# Designing a nanobody against a HicA family toxin

The target is a bacterial type II toxin-antitoxin system HicA family toxin.

Target sequence: MKLPRDLGGVELARLLCKHFGYRQVNQEGSHMILQTDAPRSHRLSVPAHPVLRPGTLNAILRAVADAKGIAKEDILRHL

Starting nanobody, numbered sequentially rather than by an antibody scheme: QVQLQESGGGLVQAGGSLRLSCAVSGSFFSIITMDWYRQAPGKQRELVASLLDEDNAYYADSVKGRFTITRDNAKNTVYLQMNSLKPEDTAVYYCHAKVLLYGGRRRRASYWGQGTQVTVSS

Predicted starting complex, target first:
């Protein structure tokens, strides 16, 4: 599995909202605050950087994967 | 080839309003994101506004509540409505698009407009 090197924060947030049941509920500084209610409530912070650092991207993908009970690969397939 | 063309900049007094437009043309499969950036003299280019979807957008804290980004999908055009303008909003405003190009690999590519000057006088 290979993380993209050119994925931006807004691009990722849009993907999560479109395909993974998240919605934007707030904005804190340079971070978009996303919320999902299924399968359980989960709140996620995504920085609006033009390109996400690999560590930040990986942490977000792991958090979503854990919250949704899926693999990171399931998220990356939507790219 | 994909091209972005900004328009709508100009000189305006503090408290005034301007509406910027950016039209995307050329050969592409779809538009992934459309954003507005700005760059003041001697400063780094900063993200001003970006659309997440039809109902949601990101805004820099410095413009939140004053600027609104919208899109006309039929025209592949994004707008930035700028209200309650301040001298610190003076900058060159750039449209940026990330698109999905045609091809077997479905490549993502970024394109920038040439910029439009916004000058806000006190």
């Amino acid at each position: 599995m290979k993380l993209p090197r050119d994925l931006g924060g807004v691009e990722l947030a849009r993907l999560l909202c479109k395909h993974f049941g998240y919605r934007q509920v707030n904005q804190e500084g340079s971070h978009m605050i996303l919320q999902t209610d299924a399968p359980r409530s989960h709140r996620l912070s995504v920085p609006a950087h033009p390109v996400l650092r690999p560590g930040t991207l990986n942490a977000i993908l792991r958090a979503v994967a854990d919250a949704k009970g899926i693999a990171k690969e399931d998220i990356l397939r939507h790219l | 080839q994909v091209q972005l063309q900004e328009s709508g900049g100009g000189l305006v007094q503090a408290g005034g309003s301007l509406r910027l437009s950016c039209a995307v043309s050329g050969s592409f499969f779809s538009i992934i994101t459309m954003d507005w950036y700005r760059q003041a003299p001697g400063k780094q280019r900063e993200l001003v506004a970006s659309l997440l979807d039809e109902d949601n957008a990101y805004y820099a804290d410095s413009v939140k509540g004053r600027f609104t980004i919208t899109r006309d999908n039929a025209k592949n055009t994004v707008y930035l409505q700028m209200n309650s303008l301040k001298p610190e909003d003076t900058a060159v405003y750039y449209c940026h698009a990330k698109v999905l190009l045609y091809g077997g690999r479905r490549r993502r590519a970024s394109y920038w407009g040439q910029g439009t000057q916004v000058t806000v006088s006190s």

All structures and binding changes here are computed predictions, not laboratory measurements.

## The loops facing target Asp6 and Glu11

The first candidate carries I32N and R108W. Binder Ile32 packs on target Glu11 and hydrogen-bonds through its backbone to Arg14; binder Arg108 forms salt bridges with Asp6 and Glu11. Is predicted binding tighter or looser?

Result: Far looser, with no reliable pose. Losing both a nonpolar contact and a positive charge beside acidic residues may be responsible.

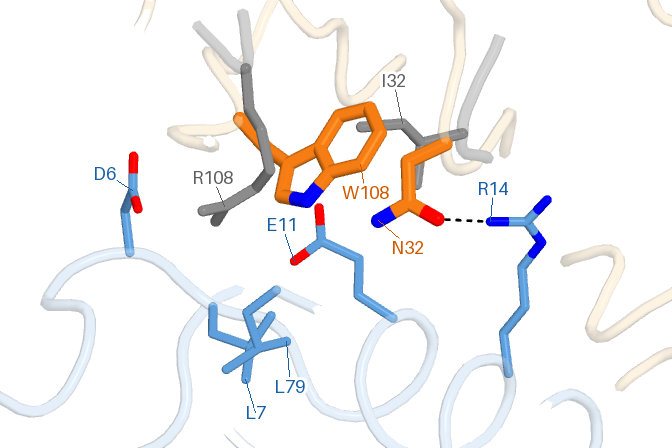
I32N and R108W near target Asp6, Glu11 and Arg14, with old side chains gray, new ones orange and target residues blue. Throughout, dashed lines are the polar contacts of just the one model drawn; the text counts only contacts that most of the models share.

Next come Y58F, Y59H and R108D. Binder Tyr58 packs on target Gln27, Ser30, Met32 and Ala48, Tyr59's backbone hydrogen-bonds to Gln27, and Arg108 holds the acidic pair. What is the net effect?

Result: A large predicted loss, and placement becomes uncertain. Asp108 could repel the target's carboxylates.

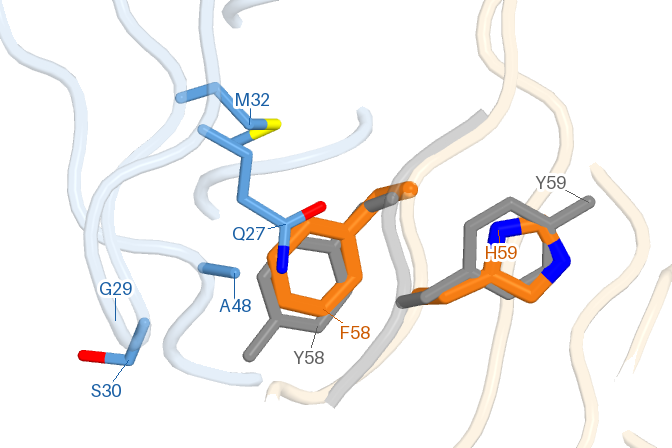
Y58F and Y59H near target Gln27, Ser30 and Met32.

Is there any benefit from pairing Y58F with R108T, changing the same ring and salt-bridging arginine?

Result: No predicted benefit or harm, so the starting nanobody remains the working design. Phe58 keeps the tyrosine's contacts, suggesting the hydroxyl is dispensable. Thr108 hydrogen-bonds to target Asp6, while binder Arg106 takes over both salt bridges, probably compensating.

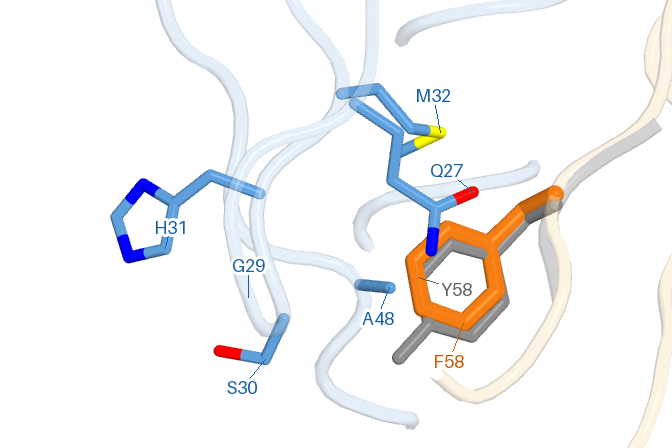
Y58F beside target Gln27, Ser30, Met32 and Ala48.

## CDR2 and the surface around target Val10

Binder Ser50 rests on target Val10, near the patch under Tyr58. How would S50Y with Y58F change engagement?

Result: Modelled engagement weakens. Tyr50 reaches target Val10, Met32 and Gln24, but the pose shifts and Phe58 leaves Ser30, Met32 and Ala48. Since Y58F was tolerated earlier, the bulk at 50 is the likelier cause.

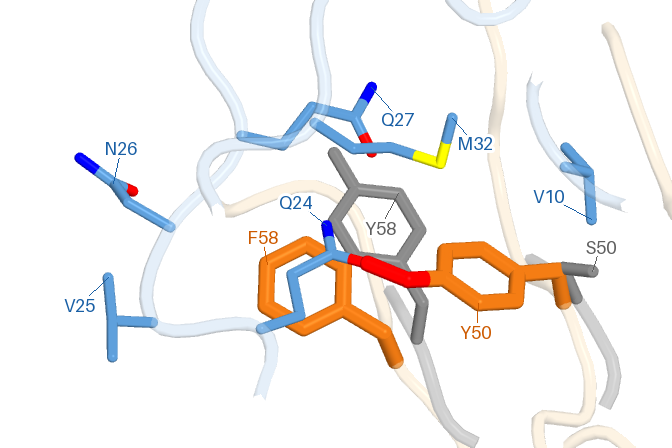
S50Y and Y58F near target Val10, Gln24 and Met32, with the old binder overlaid on the new pose.

How does S50Y with R108K change binding, replacing the serine on target Val10 and the arginine on Asp6 and Glu11?

Result: It sharply erodes predicted binding, leaving no dependable pose. Lysine keeps the charge, but perhaps not arginine's hydrogen-bond geometry, and Tyr50 may again crowd the interface.

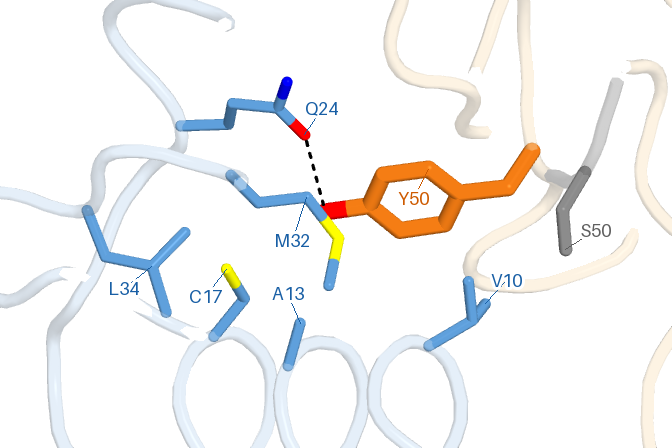
S50Y near target Val10, Gln24 and Met32.

I32F and Y59E alter binder residues touching target Glu11 and Arg14, and Gln27, respectively. How does this candidate compare with the working design?

Result: It probably underperforms by a wide margin, and its placement is unresolved. Phenylalanine may fit poorly against the target helix, though Glu59 could equally be responsible.

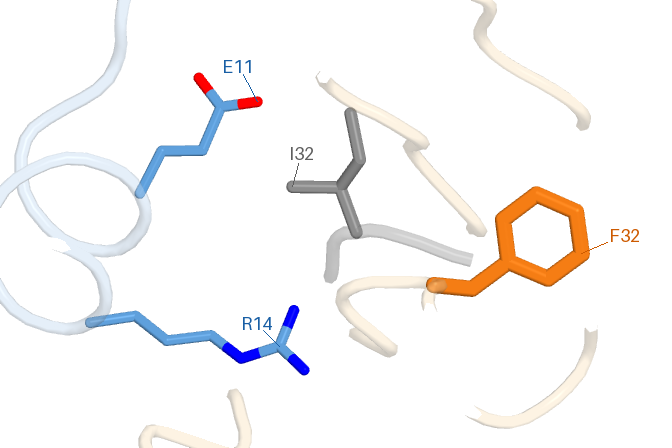
I32F beside target Glu11 and Arg14.

Now consider S50N, L52V and Y59R. Binder Ser50 and Leu52 share target Val10, Leu52 also covers Met32, and Tyr59's backbone binds Gln27. Is predicted binding tighter or looser?

Result: Much looser, without a credible pose. A shorter valine and a polar asparagine may cover this hydrophobic patch poorly.

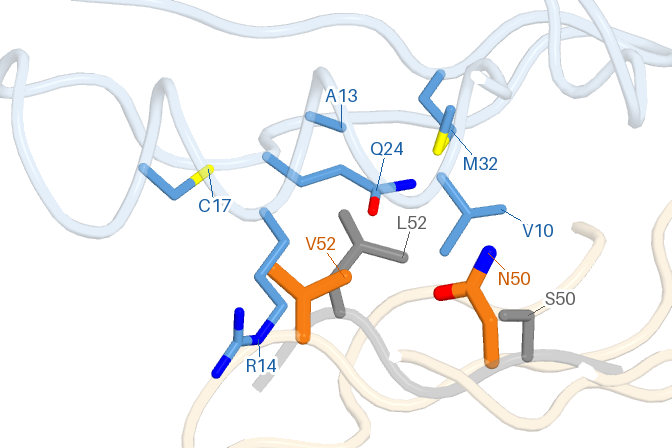
S50N and L52V near target Val10 and Met32.

Binder Asp53 only grazes target Cys17, while Arg108 pairs with Asp6 and Glu11. What is the net effect of D53N with R108I?

Result: A large predicted loss, with no settled pose. Isoleucine offers the acidic pair neither charge nor a side-chain hydrogen bond, a plausible but unisolated cause.

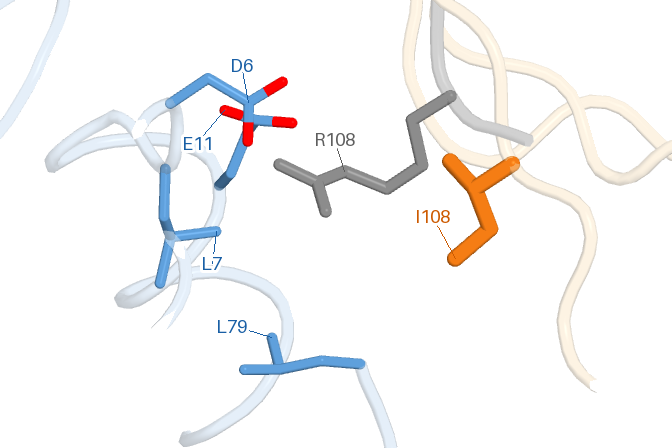
R108I near target Asp6 and Glu11.

Binder Thr33 packs on target Glu11, and Tyr58 spans Gln27, Ser30, Met32 and Ala48. Any benefit from T33F with Y58N?

Result: None; the pair is a severe predicted liability, and docking is uncertain. Asparagine probably cannot replace the ring's broad surface, and Phe33 may be too bulky.

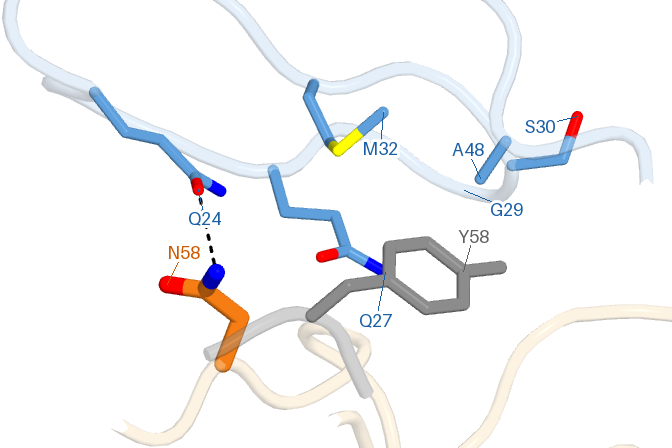
Y58N near target Gln27, Ser30, Met32 and Ala48.

Binder Leu52 sits on target Val10 and Met32, and Asn56 brushes Gln24. How would L52I with N56G change engagement?

Result: Modelled engagement strengthens, and both mutations enter the working design. Ile52 keeps leucine's contacts, adding packing on target Gln24 and a backbone hydrogen bond to Arg14. Binder Asp53 now engages Cys17 and Gln24, and Thr33 reaches Arg14. Isoleucine's branching and glycine's flexibility may together seat the loop more closely.

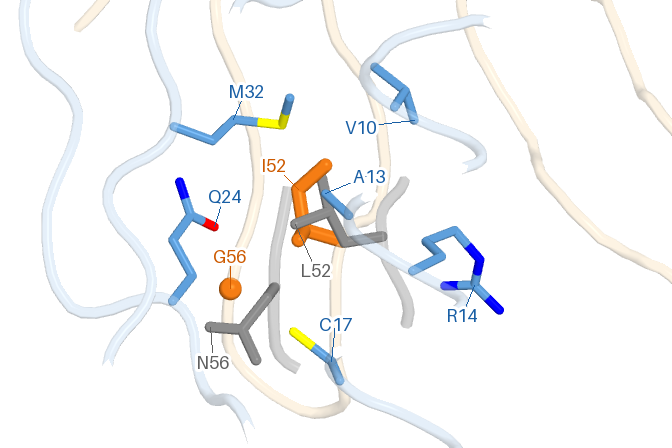
L52I and N56G near target Val10, Arg14, Gln24 and Met32.

Binder Ser50 touches target Val10, Leu51 skims Val10 and Arg14, and Tyr58 covers the Met32 patch. Briefly, what do S50R, L51I and Y58V do?

Result: They greatly erode predicted binding, and no trustworthy pose emerges. Crowding at 50 and losing the ring at 58 are both plausible causes.

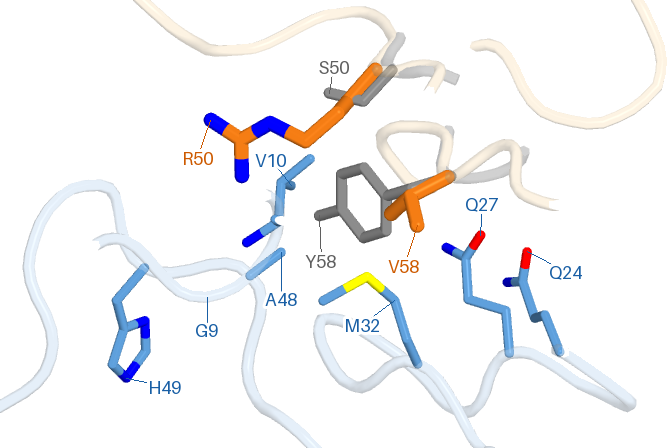
S50R and Y58V near target Val10, Gln27 and Met32, overlaid on the earlier design's pose.

## CDR1 and the helix bearing target Arg14

Binder Ile32 contacts target Glu11 and Arg14, whereas Ala109 has no steady partner. How does I32L with A109E compare with the working design?

Result: It probably outperforms it, and both mutations are kept. Leu32 retains the backbone bond to Arg14 but stops packing on Glu11, and binder Leu51 gains a backbone bond to Arg14. Glu109 makes no lasting contact. These changes do not clearly explain the gain.

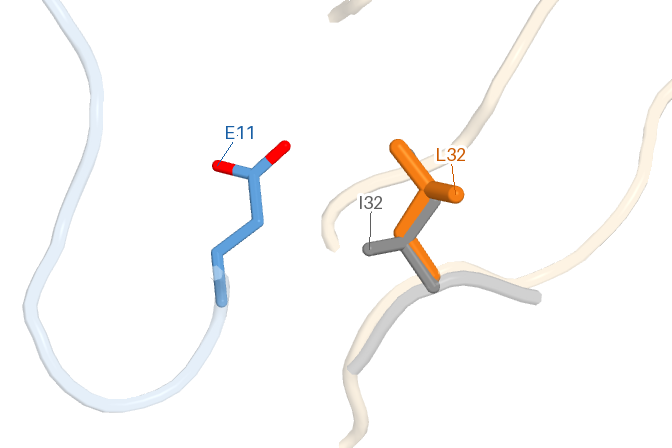
I32L near target Glu11.

The next candidate carries S30D, T33L and L100Y. Binder Thr33 packs on target Val10, Glu11 and Arg14; binder Ser30 and Leu100 lack steady contacts. Is predicted binding tighter or looser?

Result: Far tighter, and all three join the working design. Leu33 packs on Glu11 and Arg14, Tyr100 hydrogen-bonds to target His19, and Asp30 stays free. Binder Leu32 now lies against Arg14, Leu15 and Lys18. Leucines suit the nonpolar stems of long charged side chains, so this packing may outweigh the loss of Arg108's salt bridge to Asp6 and Leu51's backbone bond. No mutation can take sole credit.

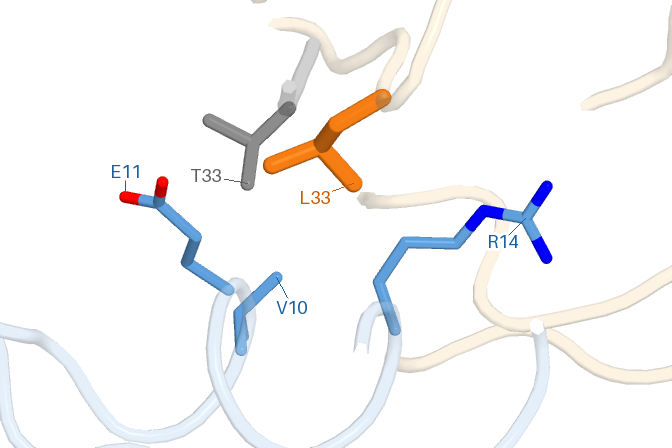
T33L beside target Val10, Glu11 and Arg14.

## The Met32 patch and the neighboring helix

Binder Tyr58 now packs on target Val10, Gln27, Ser30, Met32 and Ala48, while Arg106 has no steady contact. What is the net effect of Y58E with R106F?

Result: A large predicted loss, with no convincing pose. A carboxylate probably suits this uncharged patch poorly.

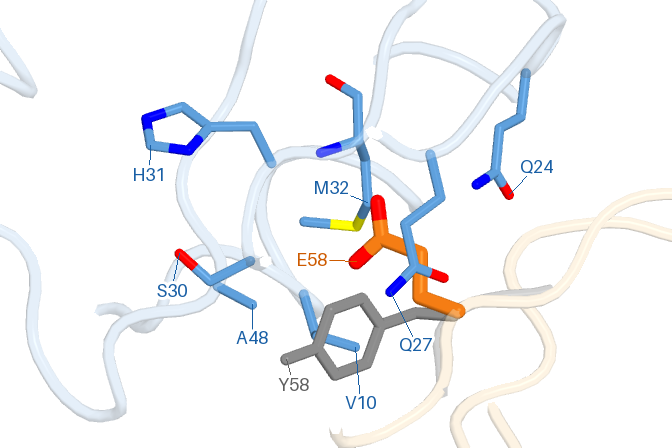
Y58E near target Val10, Gln27 and Met32, overlaid on the earlier design's pose.

Any benefit from L33T with Y58N, replacing the leucine on target Glu11 and Arg14 and the ring on the Met32 patch?

Result: None; predicted binding falls steeply and the pose is indeterminate. Earlier designs dock with Thr33, which casts more suspicion on Asn58.

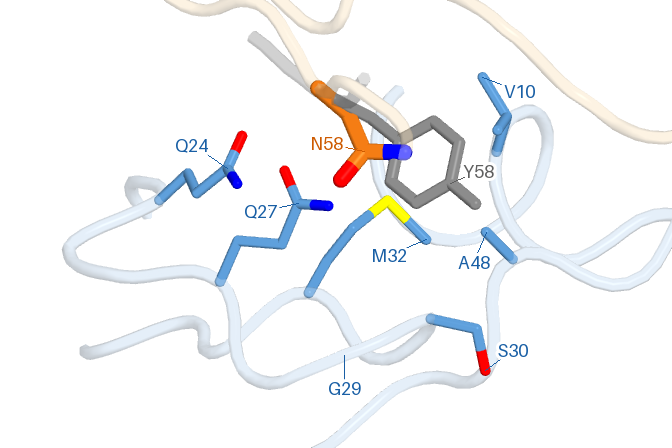
Y58N near target Val10, Gln27, Met32 and Ala48.

Binder Leu33 lies on target Glu11 and Arg14, and Leu51 barely reaches Arg14. How would L33Y with L51V change engagement?

Result: Modelled engagement weakens greatly. Tyr33 keeps both contacts and Val51 makes a backbone bond to Arg14, but binder Leu32 loses its packing on Arg14, Leu15 and Lys18. The larger ring may push its neighbor off the helix.

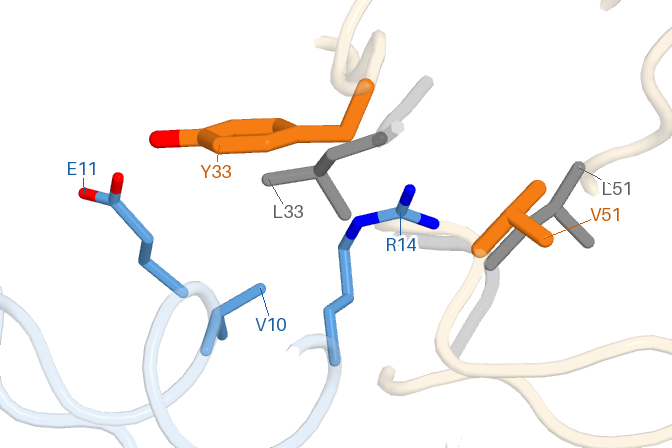
L33Y and L51V near target Val10, Glu11 and Arg14.

In short, what follows from L33I, Y58W and Y59F, where the old residues touch target Glu11 and Arg14, the Met32 patch, and Gln27, respectively?

Result: Predicted binding erodes sharply. Ile33 and Phe59 preserve their contacts, while Trp58 hydrogen-bonds to target Ser30's backbone but leaves Val10. Binder Leu32 loses target Lys18, and Arg108 loses Leu79. These modest changes only partly explain the drop.

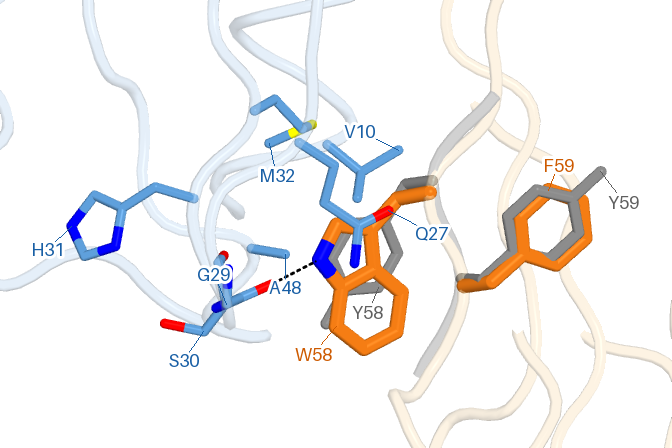
Y58W and Y59F near target Val10, Gln27, Ser30 and Met32.

Binder Ala57 hydrogen-bonds through its backbone to target Gln24, beside Tyr58 on the Met32 patch. How does A57V with Y58S compare with the working design?

Result: It probably underperforms badly, with no clear pose. Serine likely leaves the patch uncovered, although Val57 may contribute.

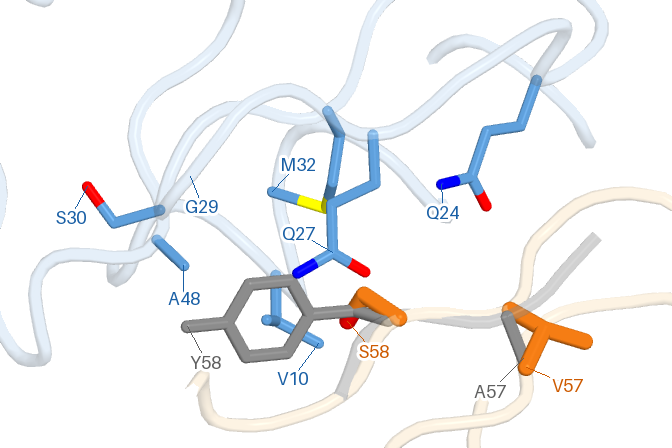
A57V and Y58S near target Gln24, Gln27 and Met32, overlaid on the earlier design's pose.

## What this target wants

The best design carries S30D, I32L, T33L, L52I, N56G, L100Y and A109E. It is predicted to bind far better than the start, with a confidently modelled interface.

Final sequence: QVQLQESGGGLVQAGGSLRLSCAVSGSFFDILLMDWYRQAPGKQRELVASLIDEDGAYYADSVKGRFTITRDNAKNTVYLQMNSLKPEDTAVYYCHAKVYLYGGRRRRESYWGQGTQVTVSS

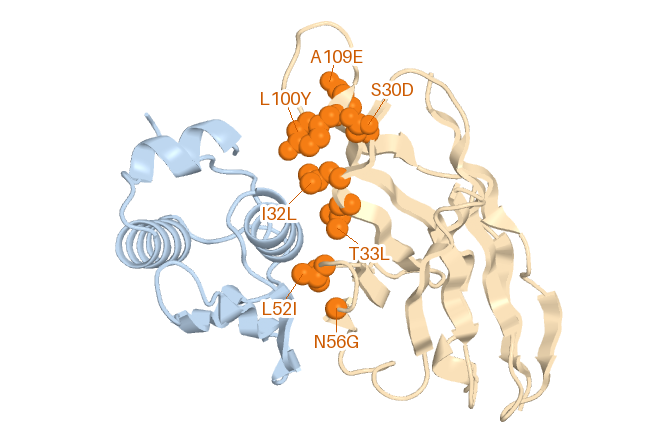
The final complex, with the target pale blue, the binder pale orange and side chains that differ from the start as orange spheres.

The predictions favor aliphatic packing on the target helix: leucines at binder positions 32 and 33 against Glu11, Arg14, Leu15 and Lys18, and Ile52 across Val10, Ala13, Gln24 and Met32. They favor a small serine at 50 and a six-membered aromatic ring at 58, over Gln27, Ser30, Met32 and Ala48. Polar contacts complete the interface: binder Lys98 and Arg108 pair with target Glu11, Tyr100 bonds to His19, and the backbones of 57 and 59 bond to Gln24 and Gln27.

Because mutations came in groups, the warnings are inferences. The predictions disfavor larger residues at 50, aromatics at 32 or 33, small or charged residues at 58, and removing Arg108 unless another positive side chain reaches the target's acidic patch.